# Mutating a nanobody against TrbM

An aspartate on a loop of TrbM, a conjugal transfer protein from Morganellaceae, offers its negative charge to a serine and an arginine of our starting nanobody. Nearby are a tyrosine and a helix bearing hydrophobic side chains.

Target: MNRLLFTLFTMLTGLSFYASAEDELTGDTKLACEAILCLSTNTRPTECAPSIRKFFSIHASKPWKTIQERKKFLSLCPSSKDKGMPEYKDLLANNAEKCSPDELNRYLFERKTRRVNNKQVFYYRISNKLPSYCDVFYNHEYNDSKPRYVGSDEWIESYLWENNKGQYGHWK

Starting nanobody: EVQLVESGGGVVQPGGSLRLSCVASRIIFSKVSMAWYRQTPGNQRDWLATILVNGLTGYADSVKGRFTVSRDNAKNTVYLQMNSLRPEDTALYYCRDERHGYWGQGTLVTVSS

A model of the two together, with the target as the first chain:
């Protein structure tokens, strides 16, 4: 039987819908609730894959429409009535992708050059400074997914970087 | 110092039930998400369930429908109700403060026929 709506009740009716402890969320409502949970913690077990994939598969023609559609998807979850959840869904829709460790490592990648013995030498690093919009997102009371910067933010010669990938400072 | 103390572990027959408790001290419990993990010897800790600050829950596929996580913020306590226990549920069970990464000491659950 389809999990239906509501009610409180339960098994012996066989007909009741909604508010029963045995009712489970289904379809996109279940995926929305799972996405909120999975995007809010650092633990991303394989059970998170369908909901995270659904969330990030939402794309529209304009970036602001993508954010709007992602927020609409998250709003399918009838989350608890605690203060701050509407604002938090906005922060997830705006920031979960661009503040992810992978995107931080791409966005905060920096290069510089110096002359050493009349030759130009390139140096690389990933900055250890979080963008301010990521600070707002990760400091929200519902967010427990703040990444860590691991290693040193020292500048490394490009040659050493390319041969020692994974030993430089980065977000995870 | 922060402490998470699990209790409620023990020996139970297959098909039985146990309720684990984890009492937190010296944290603002109402402001943190809590989770349950378990570990068998020689393996890494496996995630089982998470409960967010607002009460939203999520479960590993291996325990979905059998385990229920809940919290009582007035008692600084997170619970794991475990029903329909199986021998493969035998493990050391830990709670974790998901915001700060603190772990409890663990409570042993043995499901034996």
């Amino acid at each position: 039987m389809n999990r239906l709506l509501f009610t409180l009740f339960t098994m012996l009716t066989g007909l009741s819908f909604y508010a029963s402890a045995e009712d489970e969320l289904t379809g996109d409502t279940k995926l929305a609730c799972e996405a909120i949970l999975c995007l809010s913690t650092n633990t991303r077990p394989t059970e998170c894959a369908p909901s995270i994939r659904k969330f990030f598969s939402i794309h529209a023609s304009k970036p602001w429409k993508t954010i709007q559609e992602r927020k609409k998807f998250l709003s399918l979850c009838p989350s608890s009535k605690d203060k701050g959840m509407p604002e938090y869904k906005d922060l997830l829709a705006n920031n979960a992708e661009k503040c992810s460790p992978d995107e931080l490592n791409r966005y905060l990648f920096e290069r510089k050059t110096r002359r050493v013995n009349n030759k130009q030498v390139f140096y690389y690093r990933i900055s250890n400074k979080l963008p301010s919009y990521c600070d707002v997102f990760y400091n929200h009371e519902y967010n427990d997914s703040k990444p860590r910067y691991v290693g040193s933010d020292e500048w490394i010669e490009s040659y050493l970087w390319e041969n020692n990938k994974g030993q430089y400072g980065h977000w995870k | 110092e922060v402490q998470l103390v699990e209790s409620g572990g023990g020996v139970v027959q297959p098909g039985g039930s146990l309720r684990l408790s984890c009492v937190a001290s010296r944290i603002i419990f109402s402001k943190v998400s809590m989770a349950w993990y378990r570990q068998t010897p020689g393996n890494q800790r496996d995630w089982l369930a998470t409960i967010l600050v607002n009460g939203l829950t999520g479960y590993a596929d291996s325990v979905k429908g059998r385990f229920t996580v809940s919290r009582d913020n007035a008692k600084n306590t997170v619970y794991l109700q475990m029903n329909s226990l199986r021998p493969e549920d035998t493990a050391l069970y830990y709670c974790r403060d998901e915001r700060h990464g603190y772990w409890g000491q663990g409570t042993l659950v043995t499901v034996s026929s």

Every structure and outcome here is computed, not measured. Residues are numbered sequentially along each chain, and each trial mutates the running best.

## Arg99 to Lys

The predicted effect of Arg99 to Lys, in CDR3, is positive. Arginine hydrogen-bonds to the target backbone at His140, Glu141 and Asn143 and forms a salt bridge with Asp144. Lysine keeps the bridge and the Asn143 bond, while the nanobody's Trp47 gains packing against the target's Glu47. The charge may matter more than the extra bonds. Lys99 is carried forward.

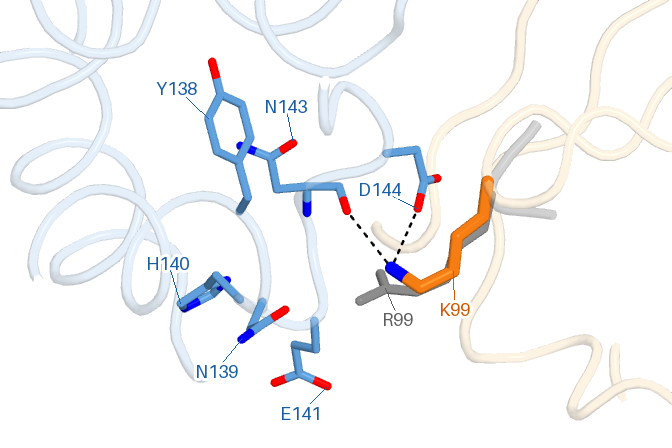
Arg99 to Lys near Asn143 and Asp144, with the old side chain gray, the new one orange and target residues blue. In every panel, a dashed line is a polar contact in that particular model; the description keeps to bonds found in a majority of the models.

## Thr57 to Ile

With Thr57 to Ile, in CDR2, the model seems to bind more strongly than the running best. Both side chains only graze the target's Leu37, so the contacts do not explain the gain. Ile57 is kept.

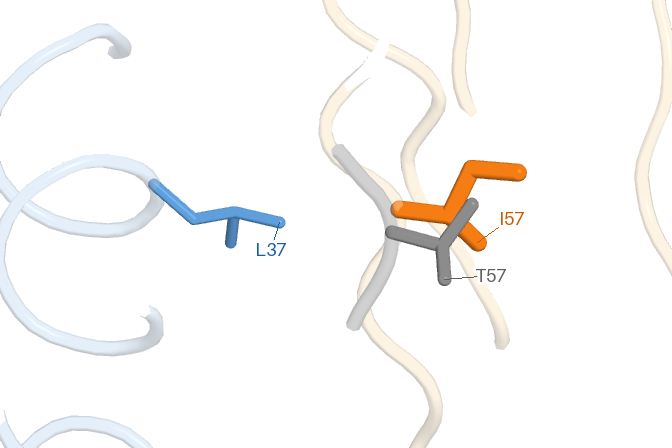
Thr57 to Ile beside the target's Leu37.

## Ile57 to Leu

The prediction for Ile57 to Leu is unfavorable. Contact with the target's Leu37 stays marginal, although the nanobody's Lys31 gains a salt bridge to Glu141. Isoleucine's branching near the backbone may suit the local structure, but the contacts give no clear reason. Ile57 stays.

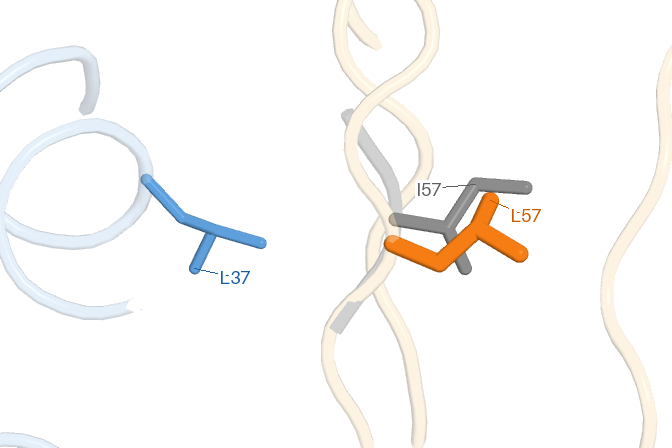
Ile57 to Leu next to the target's Leu37.

## Ser33 to Tyr, Val53 to Tyr and Arg96 to Gln

The computed effect of these mutations is strongly negative, and no reliable pose emerges. In the running best, CDR1's Ser33 hydrogen-bonds to the target's Asp144, CDR2's Val53 rests against Tyr142, and CDR3's Arg96 skims Thr43. The tyrosines may crowd the interface, but blame cannot be assigned individually.

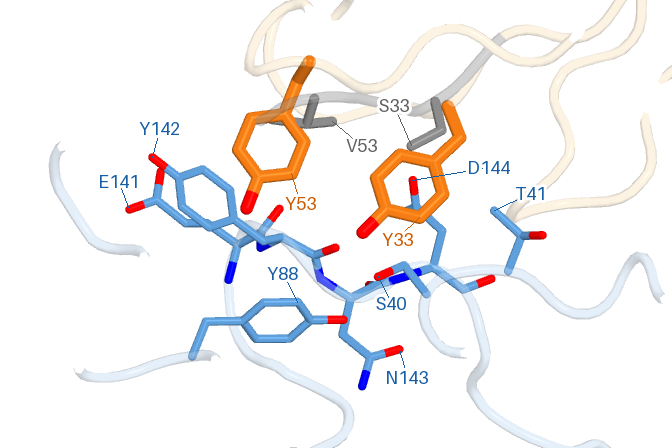
Ser33 to Tyr and Val53 to Tyr, laid onto the earlier pose near the target's Tyr142 and Asp144.

## Lys99 to Gln

The Lys99 to Gln variant is predicted to bind far less strongly than the running best, with no dependable placement. Glutamine can donate hydrogen bonds but cannot form lysine's salt bridge with the target's Asp144, which suggests that positive charge matters here.

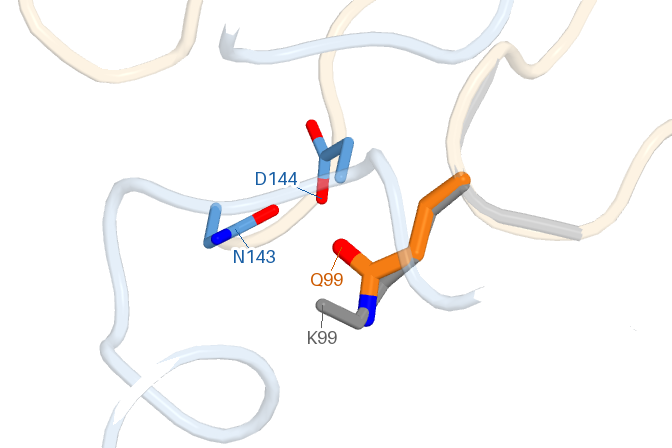
Lys99 to Gln, laid onto the earlier pose beside the target's Asn143 and Asp144.

## Ser33 to Arg, Leu52 to Ala and Val53 to Ile

This combination is computed to be unfavorable. Arg33 replaces serine's hydrogen bonds to the target's Asp144 with a salt bridge, and Ile53 reaches Glu141 as well as Tyr142. However, Ala52 in CDR2 gives up most of leucine's packing against Leu37 and Ser40. The nanobody's Trp47, Glu98 and Lys99 also lose contacts with Thr43, Thr41 and Asn143, respectively. These losses plausibly outweigh the new bridge.

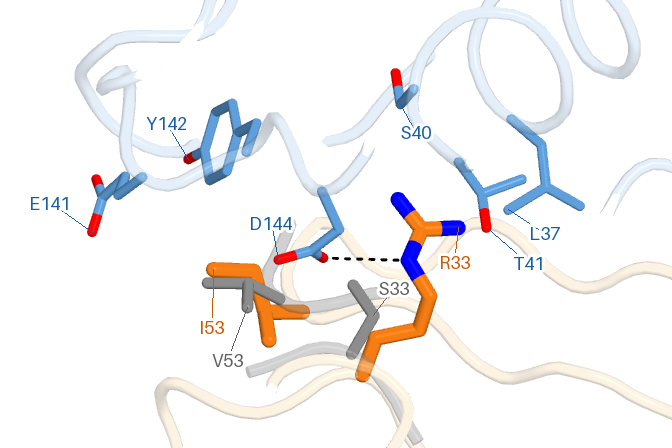
Ser33 to Arg and Val53 to Ile near the target's Glu141, Tyr142 and Asp144.

## Val53 to Gly

The modelled effect of Val53 to Gly is strongly negative. Without a side chain, this position scarcely reaches the target's Tyr142, and the nanobody's Glu98 loses its packing against Thr41. A salt bridge from the nanobody's Lys31 to Glu141 appears, but seems a poor substitute for covering the aromatic ring. Glycine may also loosen CDR2.

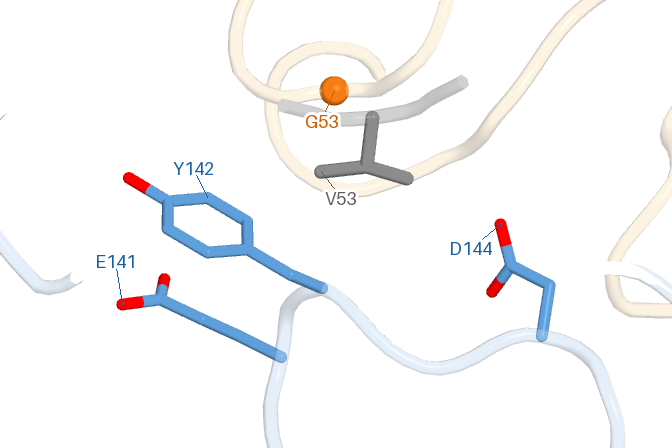
Val53 to Gly beside the target's Tyr142.

## Val32 to Asn, Ser33 to Tyr and Leu52 to Tyr

This variant is expected to bind much less strongly than the running best, and it docks differently. Position 32, in CDR1, loses its faint contact with the target's Asp144. Tyr33 leaves Asp144 for Glu154, while Tyr52 leaves Leu37 and Ser40 to lie against Glu154, Ile156, Glu157 and Leu160, hydrogen-bonding to Glu157. The larger rings may not fit the original site.

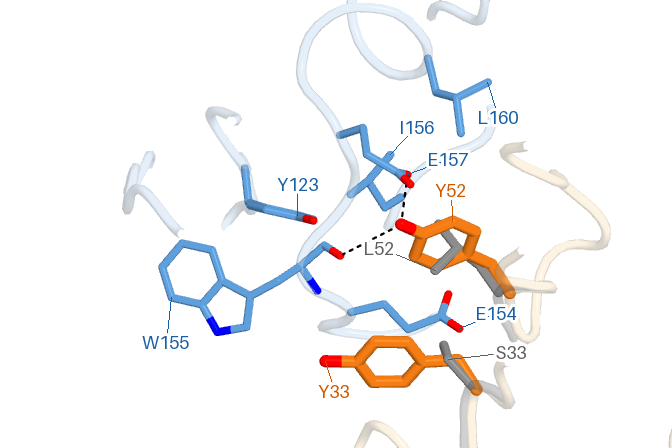
Leu52 to Tyr and Ser33 to Tyr near the target's Glu154, Ile156 and Glu157, with the old binder laid onto the new pose.

## Leu56 to Arg

The prediction for Leu56 to Arg, in CDR2, is very unfavorable. Leucine nestles against the target's Ile36 and Ser79, whereas the arginine variant finds no convincing pose. A long, charged side chain probably suits this largely nonpolar patch poorly.

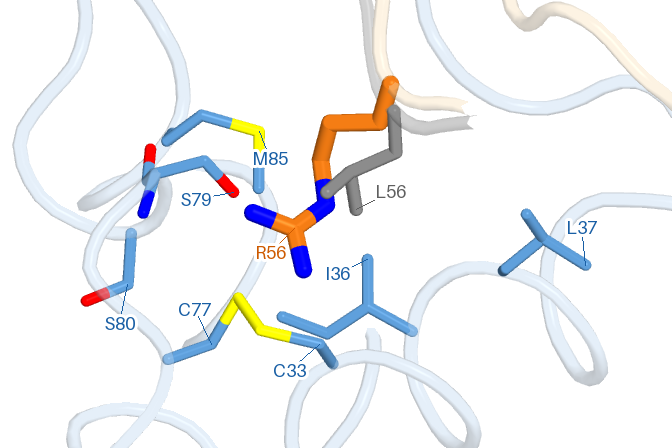
Leu56 to Arg, laid onto the earlier pose near the target's Ile36 and Ser79.

## Leu56 to Asn

The predicted effect of Leu56 to Asn is strongly negative, with the pose again uncertain. Asparagine is close to leucine in size, so its polar amide, a poor partner for the target's Ile36, is the likelier problem.

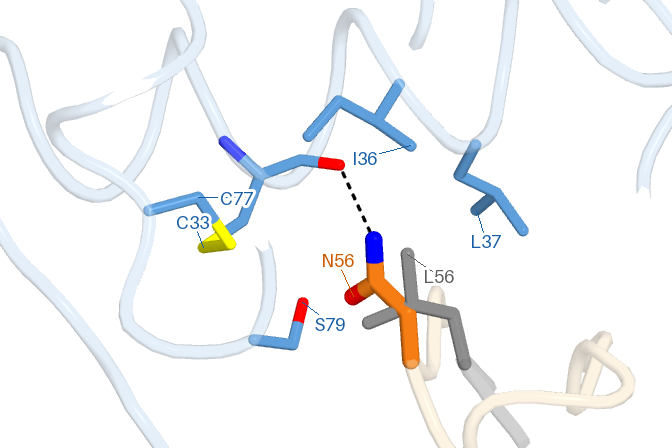
Leu56 to Asn near the target's Ile36 and Ser79.

## Leu52 to Phe

In the model, the Leu52 to Phe variant seems to bind far more weakly than the running best and cannot be placed reliably. Leucine fits against the target's Leu37 and Ser40. Phenylalanine is also hydrophobic, which points to size or shape as the obstacle.

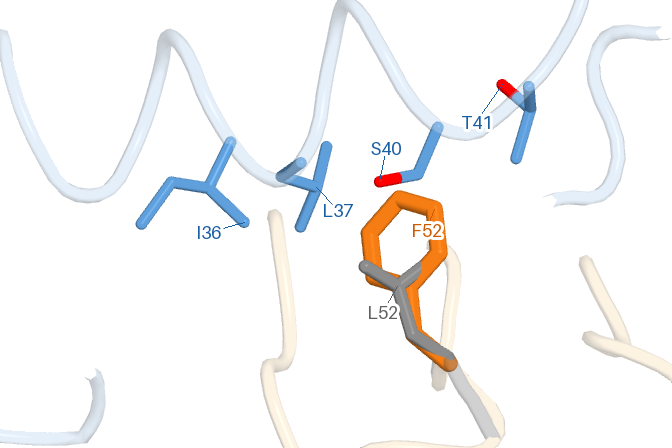
Leu52 to Phe, laid onto the earlier pose beside the target's Leu37 and Ser40.

## Ser33 to Gly, Leu52 to Phe and Leu56 to Phe

The computed verdict is very unfavorable, without a trustworthy pose. Glycine removes the hydroxyl facing the target's Asp144, and rings replace the leucines facing Ile36 and Leu37. Phe52 alone already unsettles the prediction, so we learn little about its companions.

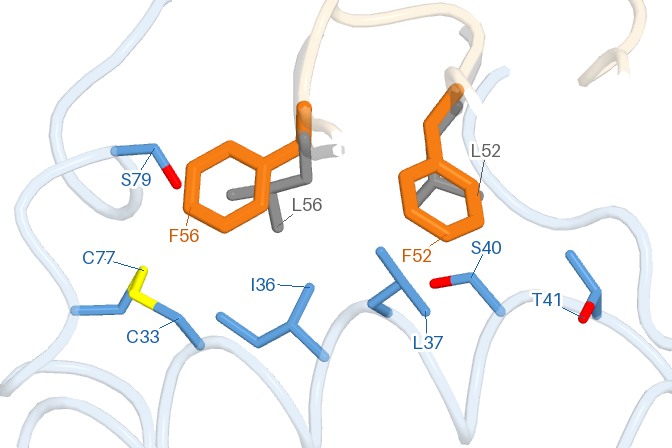
Leu56 to Phe and Leu52 to Phe, laid onto the earlier pose near the target's Ile36, Leu37 and Ser40.

## Leu56 to Phe

On its own, Leu56 to Phe has a strongly negative predicted effect. The ring keeps contact with the target's Ile36 and Ser79 and adds Cys77 and Met85. However, the nanobody's Leu52 loses Ser40 and its Glu98 loses Thr41. The extra bulk may push neighboring residues out of place.

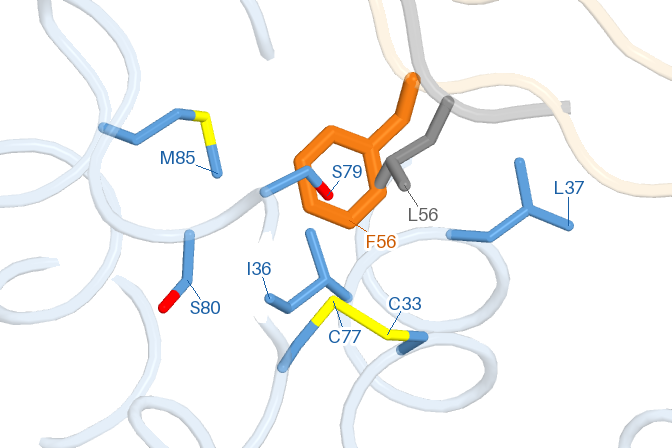
Leu56 to Phe among the target's Ile36, Cys77, Ser79 and Met85.

## Ile28 to Asp, Phe29 to Ser and Asn54 to Phe

This variant is predicted to bind more strongly than the running best. Positions 28 and 29, in CDR1, make no lasting target contact before or after. In CDR2, Asn54 touches the target's Met85 and Tyr142, and Phe54 extends that packing to Ile36 and Tyr88. The nanobody's Leu56 gains contact with Leu37, while Lys99 loses its Asn143 hydrogen bond. Filling a hydrophobic, aromatic pocket is a plausible explanation, though Phe54 is never tested alone. All three mutations are kept.

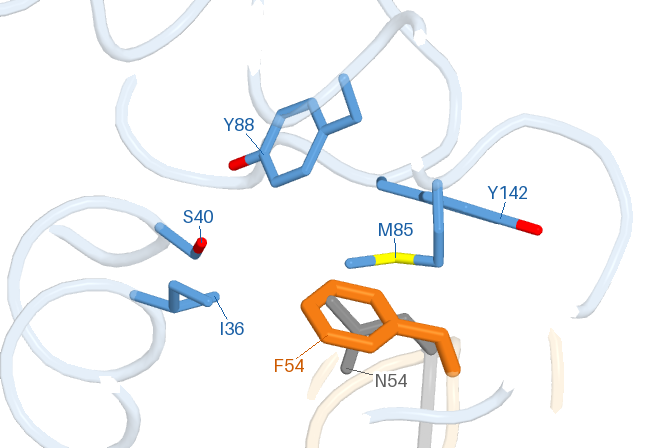
Asn54 to Phe among the target's Ile36, Met85, Tyr88 and Tyr142.

## Val53 to Ile, Gly58 to Ala and Lys99 to Tyr

The prediction for this set is very unfavorable, and no clear pose results. Ile53 adds bulk by the target's Tyr142, Ala58 adds a methyl where CDR2 brushes Leu37, and Tyr99 removes the positive charge beside Asp144. Charge loss would fit the Gln99 result, but the other mutations may contribute.

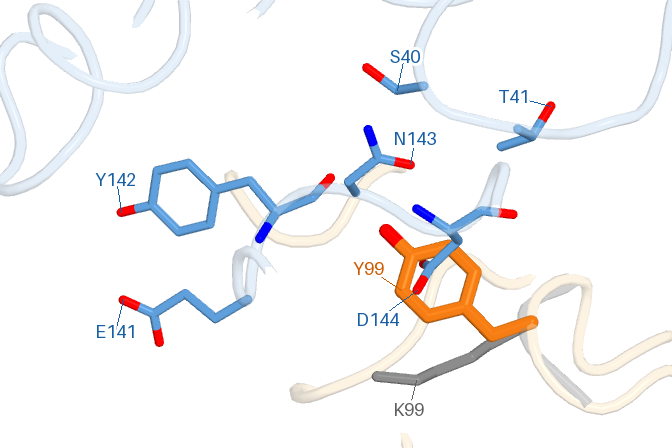
Lys99 to Tyr, laid onto the earlier pose near the target's Asn143 and Asp144.

## What TrbM wants from a binder

The best design carries Asp28, Ser29, Phe54, Ile57 and Lys99. It has a confidently modelled interface and is predicted to bind far better than the start.

Final nanobody: EVQLVESGGGVVQPGGSLRLSCVASRIDSSKVSMAWYRQTPGNQRDWLATILVFGLIGYADSVKGRFTVSRDNAKNTVYLQMNSLRPEDTALYYCRDEKHGYWGQGTLVTVSS

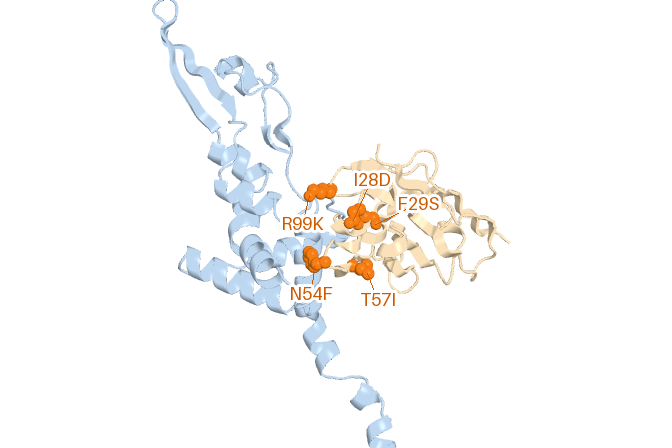
The final complex, with the target pale blue, the binder pale orange and side chains that differ from the start as orange spheres.

The predictions favor a closely fitted, hydrophobic CDR2: Leu52 and Leu56 against the target helix bearing Ile36 and Leu37, Val53 on Tyr142, and probably an aromatic ring at 54 reaching Met85 and Tyr88. Isoleucine is preferred at 57, for unclear reasons.

Beside the target's Asp144, they favor a small hydrogen-bonding Ser33, though its replacements appear only in combinations, and lysine at 99, even though the final model shows packing there without the salt bridge. The nanobody's Tyr37 and Glu98 hydrogen-bond to Thr43, and Trp47 covers Thr43, Pro45 and Glu47, but these positions remain untested.

The models argue against phenylalanine at 52 or 56, polar or charged side chains at 56, glycine at 53 and loss of charge at 99. They also caution against trading existing packing for a new salt bridge.